# Fitting a minibinder to a T9SS sorting domain-containing protein

A tryptophan, with its broad, flat indole ring, was the landmark of this site. It belonged to a T9SS type A sorting domain-containing protein from Ignavibacteria, and a 64-residue minibinder lay across it and the neighboring strands. Every structure and effect described here came from a computational model and remains a prediction, however plausible.

The target sequence, possibly a single domain: MVGGDGMVFTTDGGSNWKLISVPGTGDILGITSVLNNWWFVRGSSIYQSTDDGSSWSMVHTAPSGTYNHLVSGNTNLWAVRSDGGISFYDYTAGIEDETRNTIPESFSISQNYPNPFNPTSKIKYQIPELSFVTLKVYDVLGNEVATLVNEEKPTGTNEVEFNAEGLPSGIYFYQLKAGSFSETKKMILLK

The starting binder: SPPPVFLDFYLPSGKSDEELKATIKKEISKFFKKYRKKLKKSIFEAYFTDKDGKLKIFEIEIIN

Folding the sequences together gives this model.
């Protein structure tokens, strides 16, 4: 993306570009992406798009000064203000713990959070129908090192904590099985 | 879905790089404690503009 009064935008690696109109006035002084979200700063405001730049919302106004830099880490943003202030956001801080207030449409398992972790991490999974569920952790040699779930689960969204105290740093895999569904993800223990 | 929650803070002027790192570490730690999230990073890159308008990047290590 390129800043100014508007943006040019591509989803195909620069083969095609689309001019898009974005909210606010003044120079766009920082543009970045984090975890499928796009962000820019303009004047005293931070803007977010969750639909690849098709629409934008103003999501934060600086308490003072104007933004002159926007940078990102893996899960976070740093918006630097003209008055020596910083506005900081981490994607994971905006996630609330959810009870089962939605009905899942499919089986799924989420990436553990935090990742890397030490020594605990949380894993969310979704069960669309009553199923016998297993969630097991394996090392890189394929040895099972933990069983986190081994029971019948009703429809819902669930969360389980993995405690890796006593395990060495390294790569681990966790696998959800329920009926014919099976999915495996990787997590990184860093002590 | 709730809107993003931002932490706003100031870096004091006229401080050494070590003092600025300590301030940033303190503020970031408070932010994650408030949201009850475990931060697991060996290195956390912090970004700010100094009084001369130069972008500075600090590597900040968070230890349990």
């Amino acid at each position: 993306m390129v800043g100014g009064d508007g943006m040019v935008f591509t989803t195909d690696g620069g083969s095609n570009w689309k001019l898009i109109s974005v909210p606010g006035t003044g120079d766009i002084l920082g543009i970045t992406s984090v975890l499928n979200n796009w962000w820019f700063v303009r004047g005293s405001s931070i803007y977010q798009s969750t639909d690849d730049g098709s629409s934008w919302s103003m999501v934060h106004t600086a308490p003072s000064g104007t933004y002159n830099h926007l940078v990102s880490g893996n899960t976070n943003l740093w918006a630097v203000r003209s008055d020596g202030g910083i506005s900081f956001y981490d994607y994971t801080a905006g996630i609330e713990d959810e009870t089962r207030n939605t009905i899942p449409e499919s089986f799924s398992i989420s990436q553990n959070y935090p990742n890397p972790f030490n020594p605990t991490s949380k894993i969310k999974y979704q069960i669309p129908e009553l199923s016998f569920v297993t969630l097991k952790v394996y090392d890189v040699l394929g040895n099972e090192v933990a069983t986190l779930v081994n029971e019948e689960k009703p429809t819902g969204t669930n969360e389980v904590e993995f405690n890796a105290e006593g395990l060495p740093s390294g790569i681990y895999f966790y696998q959800l099985k329920a009926g014919s569904f099976s999915e495996t993800k990787k997590m990184i223990l860093l002590k | 879905s709730p809107p993003p929650v931002f932490l706003d803070f100031y870096l004091p002027s006229g401080k050494s790089d070590e003092e600025l790192k300590a301030t940033i570490k303190k503020e970031i730690s408070k932010f994650f404690k408030k949201y009850r999230k475990k931060l697991k990073k060996s290195i956390f890159e912090a970004y700010f503009t100094d009084k001369d308008g130069k972008l500075k990047i600090f590597e900040i290590e968070i230890i349990n």

Each round changed the parent, meaning the best binder up to that point.

## Round 1

The changes were L to P at position 7, F to D at position 31 and E to Q at position 45. Binder L7 touched the target's F88 and paired with its backbone, helical F31 lay against target F88 and A93, and E45 made a backbone hydrogen bond to target W78.

The trio was predicted to weaken binding, and no reliable pose emerged. Proline lacks a backbone NH and aspartate suits hydrophobic patches poorly, so either could have been responsible.

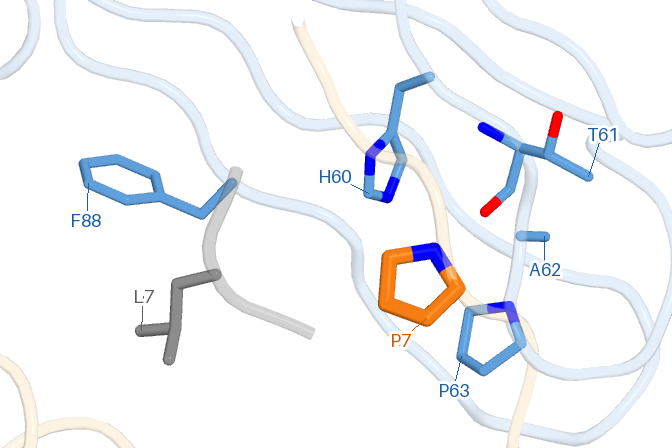
L to P at position 7 near target H60, P63 and F88, with the old side chain gray, the new one orange and target residues blue. In every panel, a dashed line is a polar contact in that particular model; the text goes by what most predictions agree on, which may be fewer bonds.

## Round 2

Next came F to R at position 6 and K to Q at position 41. The binder's loop residue F6 nestled among target W39, I46, H60, S87, F88 and Y89, while K41 had no lasting contact.

This pair came out behind in the prediction, with its placement uncertain. A charge in that largely aromatic pocket was the likelier cause.

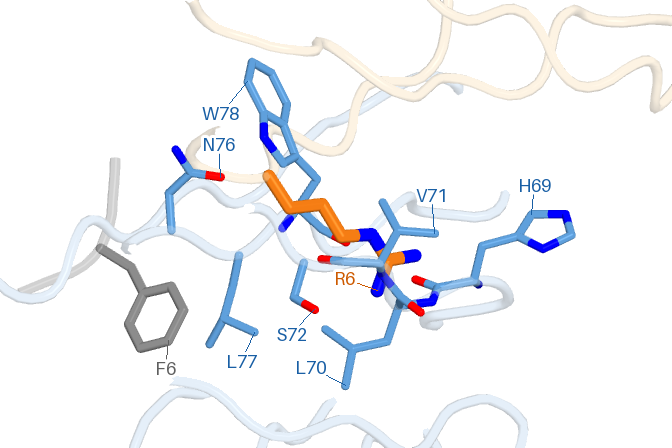
F to R at position 6, with target H69, V71, N76 and W78.

## Round 3

The single change was V to I at position 5, where the binder's loop only grazed target F88 and Y89.

It was predicted to boost binding and entered the parent. I5 rested against target A93, and binder R36 gained contact and a hydrogen bond with target T92. The extra carbon probably improved the loop's reach.

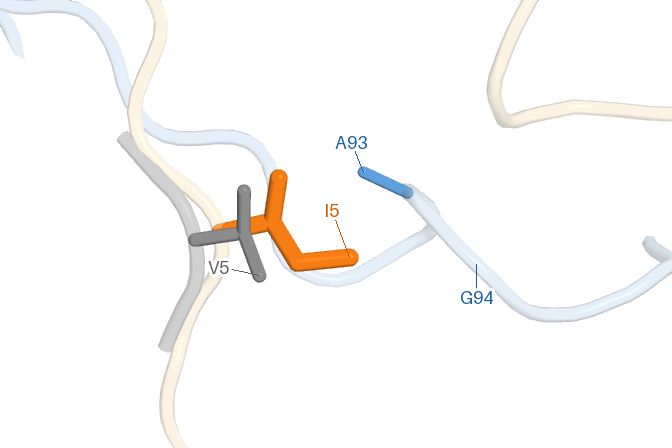
V to I at position 5, beside target A93 and G94.

## Round 4

This round combined F to Q at position 9 with R to L at position 36. Binder F9 lay against the target's I86 and paired with its backbone, and R36 hydrogen-bonded to target T92.

The combination was computed to be strongly unfavorable, leaving no dependable pose. Losing a hydrophobic ring, a polar contact or both could have explained it.

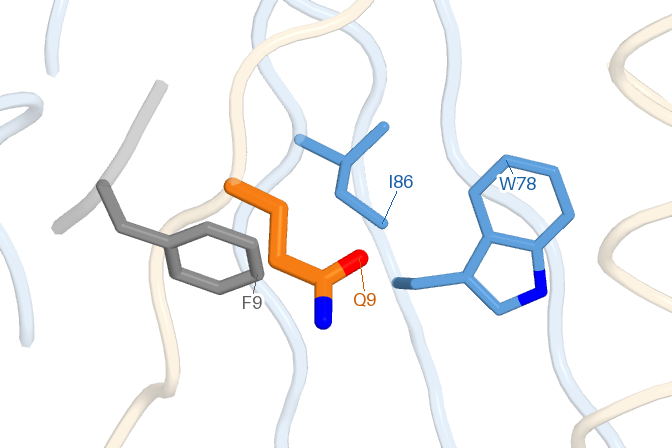
F to Q at position 9, with target W78 and I86.

## Round 5

The changes were I to V at position 5, F to D at position 32 and Y to F at position 47. Binder I5 touched target A93, helical F32 met target F88 and D90, and strand residue Y47 covered target V71 and W78.

Together they were predicted to diminish binding, and the model could not settle on a complex. Besides undoing round 3, they may have set a new carboxylate against target D90.

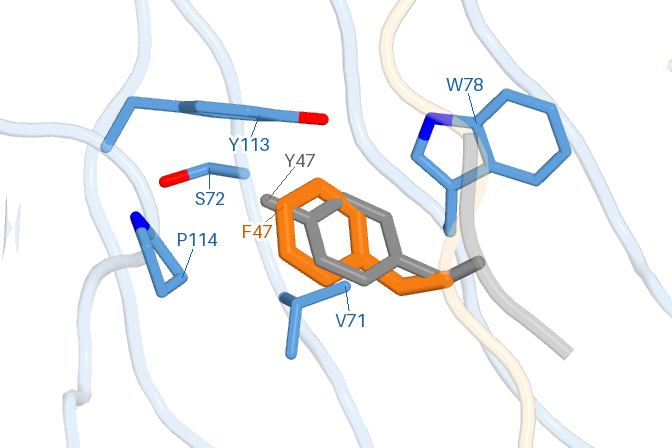
Y to F at position 47, with target V71, S72 and W78.

## Round 6

Here came L to R at position 11, R to F at position 36 and E to L at position 45. Binder L11 touched target I86 and bonded to the backbone of G84, R36 bonded to target T92, and E45 brushed target W78.

The variant came out far behind in the prediction, without a trustworthy pose. Swapping hydrophobic and charged side chains plausibly mismatched several sites at once.

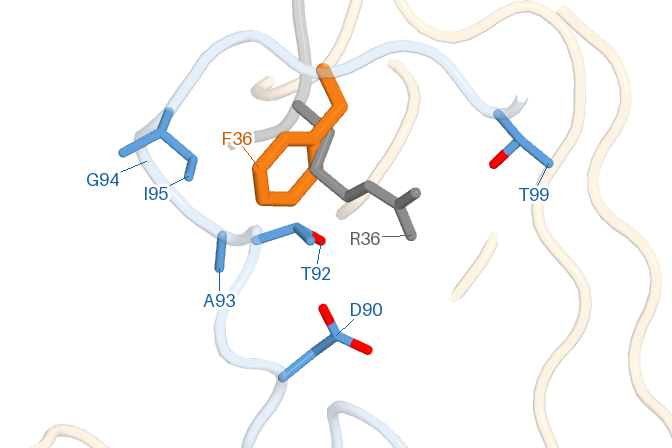
R to F at position 36, near target D90, T92 and A93.

## Round 7

The change was D to V at position 8. From the binder's first strand, D8 hydrogen-bonded to target H60 and S87, touched P63 and formed a salt bridge with R81.

Valine was predicted to weaken binding sharply, and the pose became uncertain. With neither charge nor side-chain hydrogen bonds, it presumably left those polar partners unsatisfied.

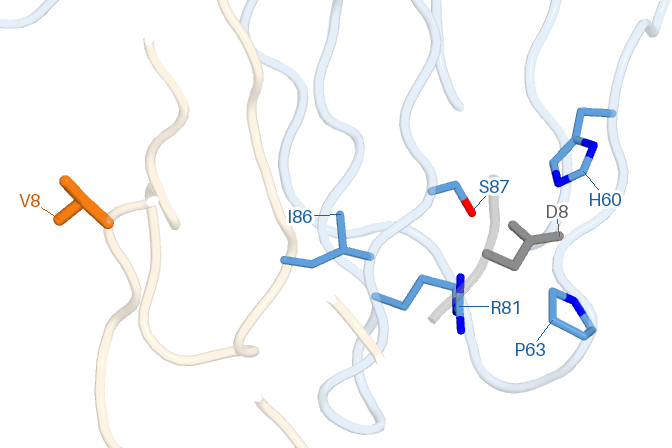
D to V at position 8, among target H60, P63, R81 and S87.

## Round 8

The change was F to L at position 44, where the binder's second strand leaned on target W78.

Leucine was computed to be favorable and was kept. It only skimmed target N76 and D90, and binder F6 lost a contact with target V59. These contacts did not explain the gain.

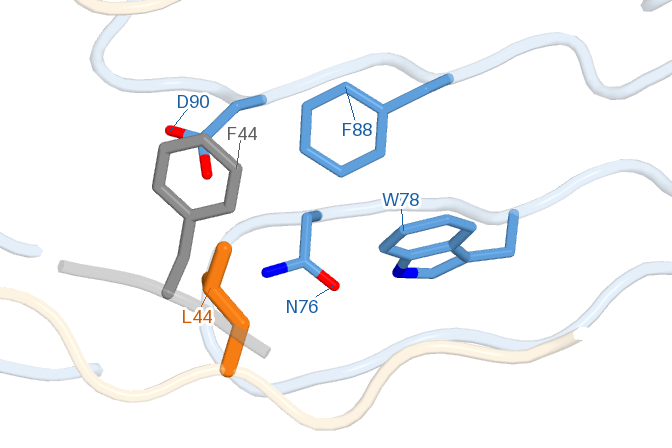
F to L at position 44, with target N76, W78, F88 and D90.

## Round 9

This round paired Y to K at position 10 with T to E at position 49. Binder Y10 hydrogen-bonded to target S64 and touched D83, while T49 scarcely reached target V80.

The pair was predicted to strengthen binding, and both were carried forward. K10 formed a salt bridge with target D83 and touched G85, and E49 hydrogen-bonded to target N68 and H69. Either new pairing may have outweighed the lost bonds, including a backbone link between binder Y35 and target G94.

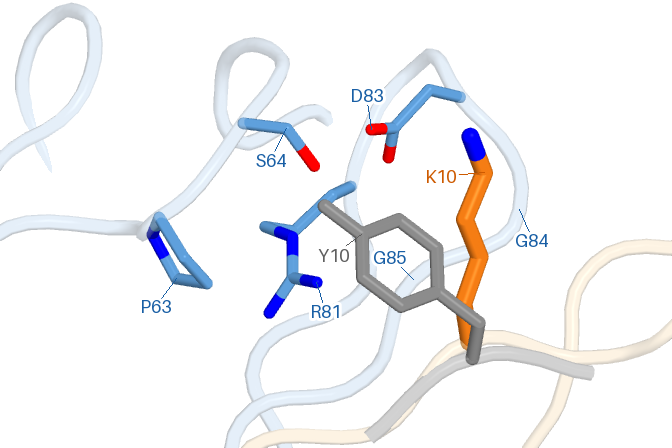
Y to K at position 10, near target S64, D83 and G85.

## Round 10

The changes were D to M at position 8, Y to F at position 47 and E to Q at position 49. Binder D8 engaged target H60, R81 and S87, Y47 covered target V71 and W78, and E49 bonded to target N68 and H69.

The set was predicted to diminish binding greatly, and no convincing pose remained. Round 7 suggested that losing the aspartate could have been enough.

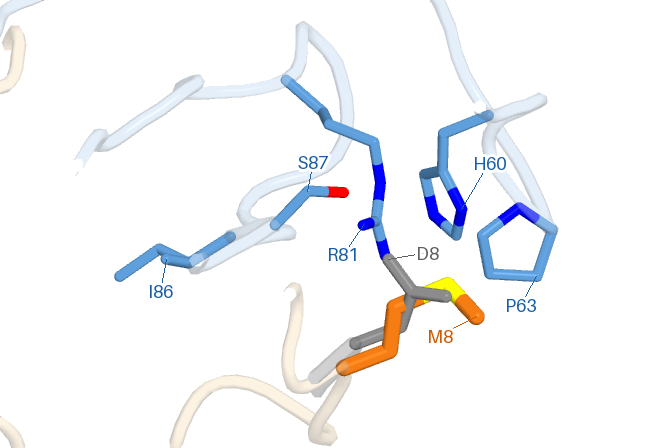
D to M at position 8, among target H60, R81 and S87.

## Round 11

Next were F to W at position 6 and I to W at position 28. Binder F6 occupied the pocket around target W39 and Y89, and helical I28 sat against target W78 and F88.

The prediction put this variant far behind, with no secure placement. One or both indoles may have been too bulky.

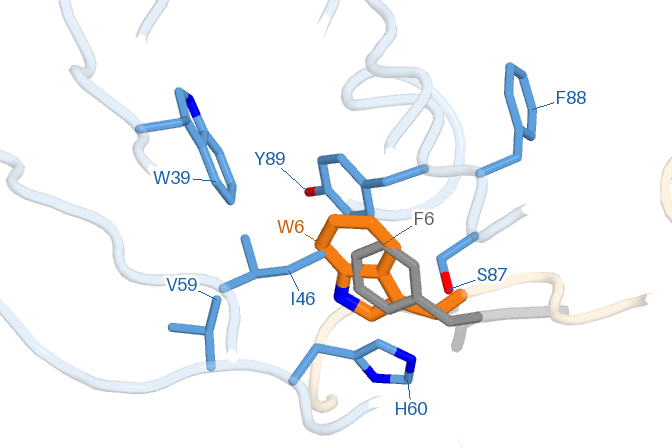
F to W at position 6, among target W39, I46, H60 and Y89.

## Round 12

This round brought K to E at position 15, F to L at position 32 and K to N at position 38. Neither binder lysine, both in loops, had a persistent contact, whereas F32 met target F88 and D90.

The variant came out ahead in the prediction and became the parent. L32 kept the same partners, E15 stayed clear, and N38 grazed target R100 and N101. Binder Y35 gained contact with target T92, and R36 bonded to target T75. Removing positive charge near target R100 may have helped, though no change was tested alone.

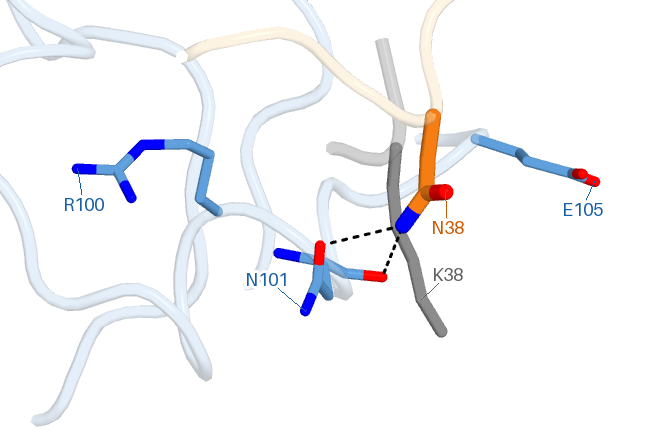
K to N at position 38, with target R100, N101 and E105.

## Round 13

The change was F to L at position 6, whose ring sat among target W39, I46, H60, S87, F88 and Y89.

Leucine was computed to be highly unfavorable, and the model lost confidence in the pose. Alongside the arginine and tryptophan variants, this suggested a pocket needing a flat ring of phenylalanine's size.

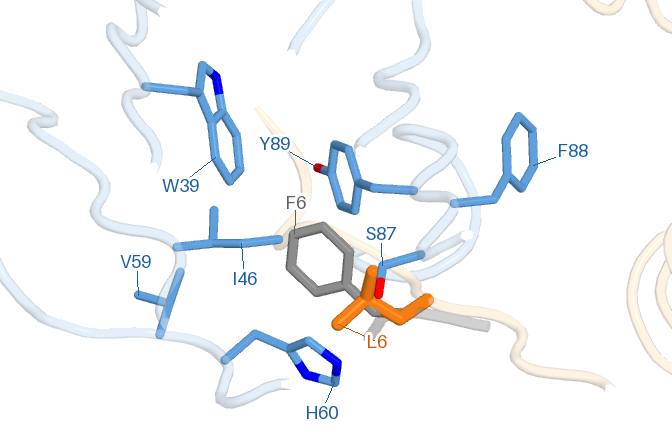
F to L at position 6, among target W39, I46, F88 and Y89.

## Round 14

The change was Y to T at position 35, where the binder's helix touched target T92, A93 and R100.

Threonine was predicted to weaken binding. It kept target A93 and made a backbone bond to G94, but lost T92 and R100, while binder F31 lost target A93. It was probably too short to span this surface.

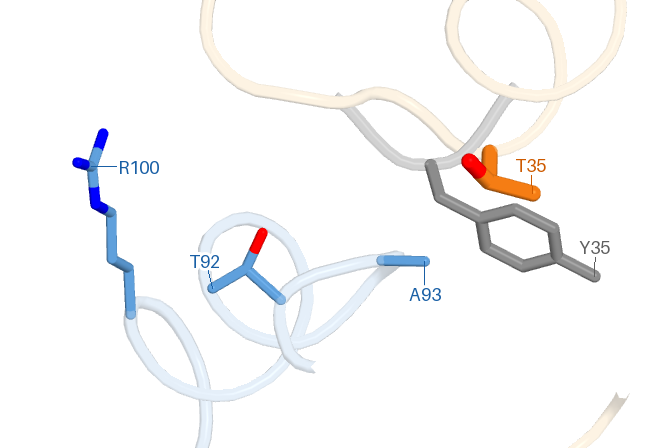
Y to T at position 35, with target T92, A93 and R100.

## Round 15

The change was R to L at position 36. This binder loop residue hydrogen-bonded to target T75, formed a salt bridge with D90 and touched T92.

Leucine was predicted to diminish binding severely. It touched target T92 and E96 but made neither polar link. Binder Y35 also lost target T92 and R100, and L44 lost target F88, suggesting that arginine had anchored the whole region.

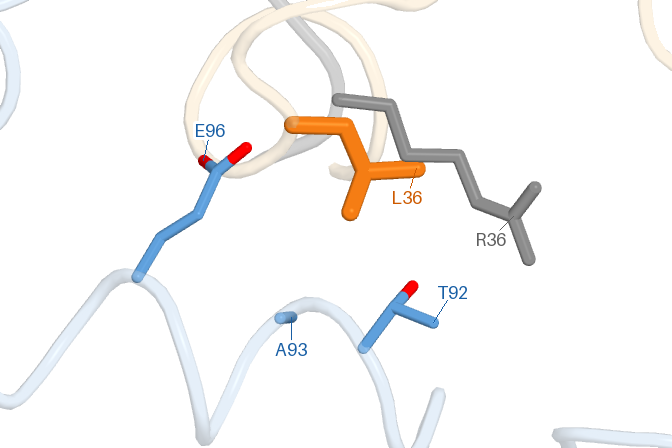
R to L at position 36, with target T92, A93 and E96.

## What the predictions favor

The best design came from round 12 and finished far ahead of the start in the prediction, with a confidently modelled interface. It carried I5, K10, E15, L32, N38, L44 and E49.

Its sequence: SPPPIFLDFKLPSGESDEELKATIKKEISKFLKKYRKNLKKSILEAYFEDKDGKLKIFEIEIIN

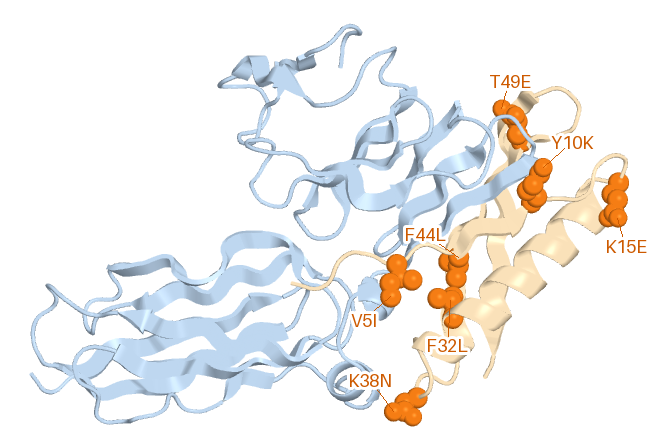
The final complex, with the target pale blue, the binder pale orange and side chains that differ from the start as orange spheres.

The predictions favored a binder strand whose positions 7, 9 and 11 paired with the backbone of target F88, I86 and G84. Hydrophobic side chains at binder positions 24, 28, 31, 32, 44, 46 and 47 covered the patch around target W78 and F88.

Single changes gave the clearest preferences: phenylalanine at 6 for the aromatic pocket, aspartate at 8 for target H60, R81 and S87, and arginine at 36 for target T75 and D90. They also favored isoleucine at 5, tyrosine at 35 and leucine at 44. Lysine at 10, facing target D83, and glutamate at 49, facing target H69, were supported only as a pair.

The model argued against hydrophobic replacements at 8 or 36 and smaller side chains at 6 or 35. On evidence from combined changes alone, it also discouraged proline in the pairing strand, and charges or extra bulk in the hydrophobic core of the interface.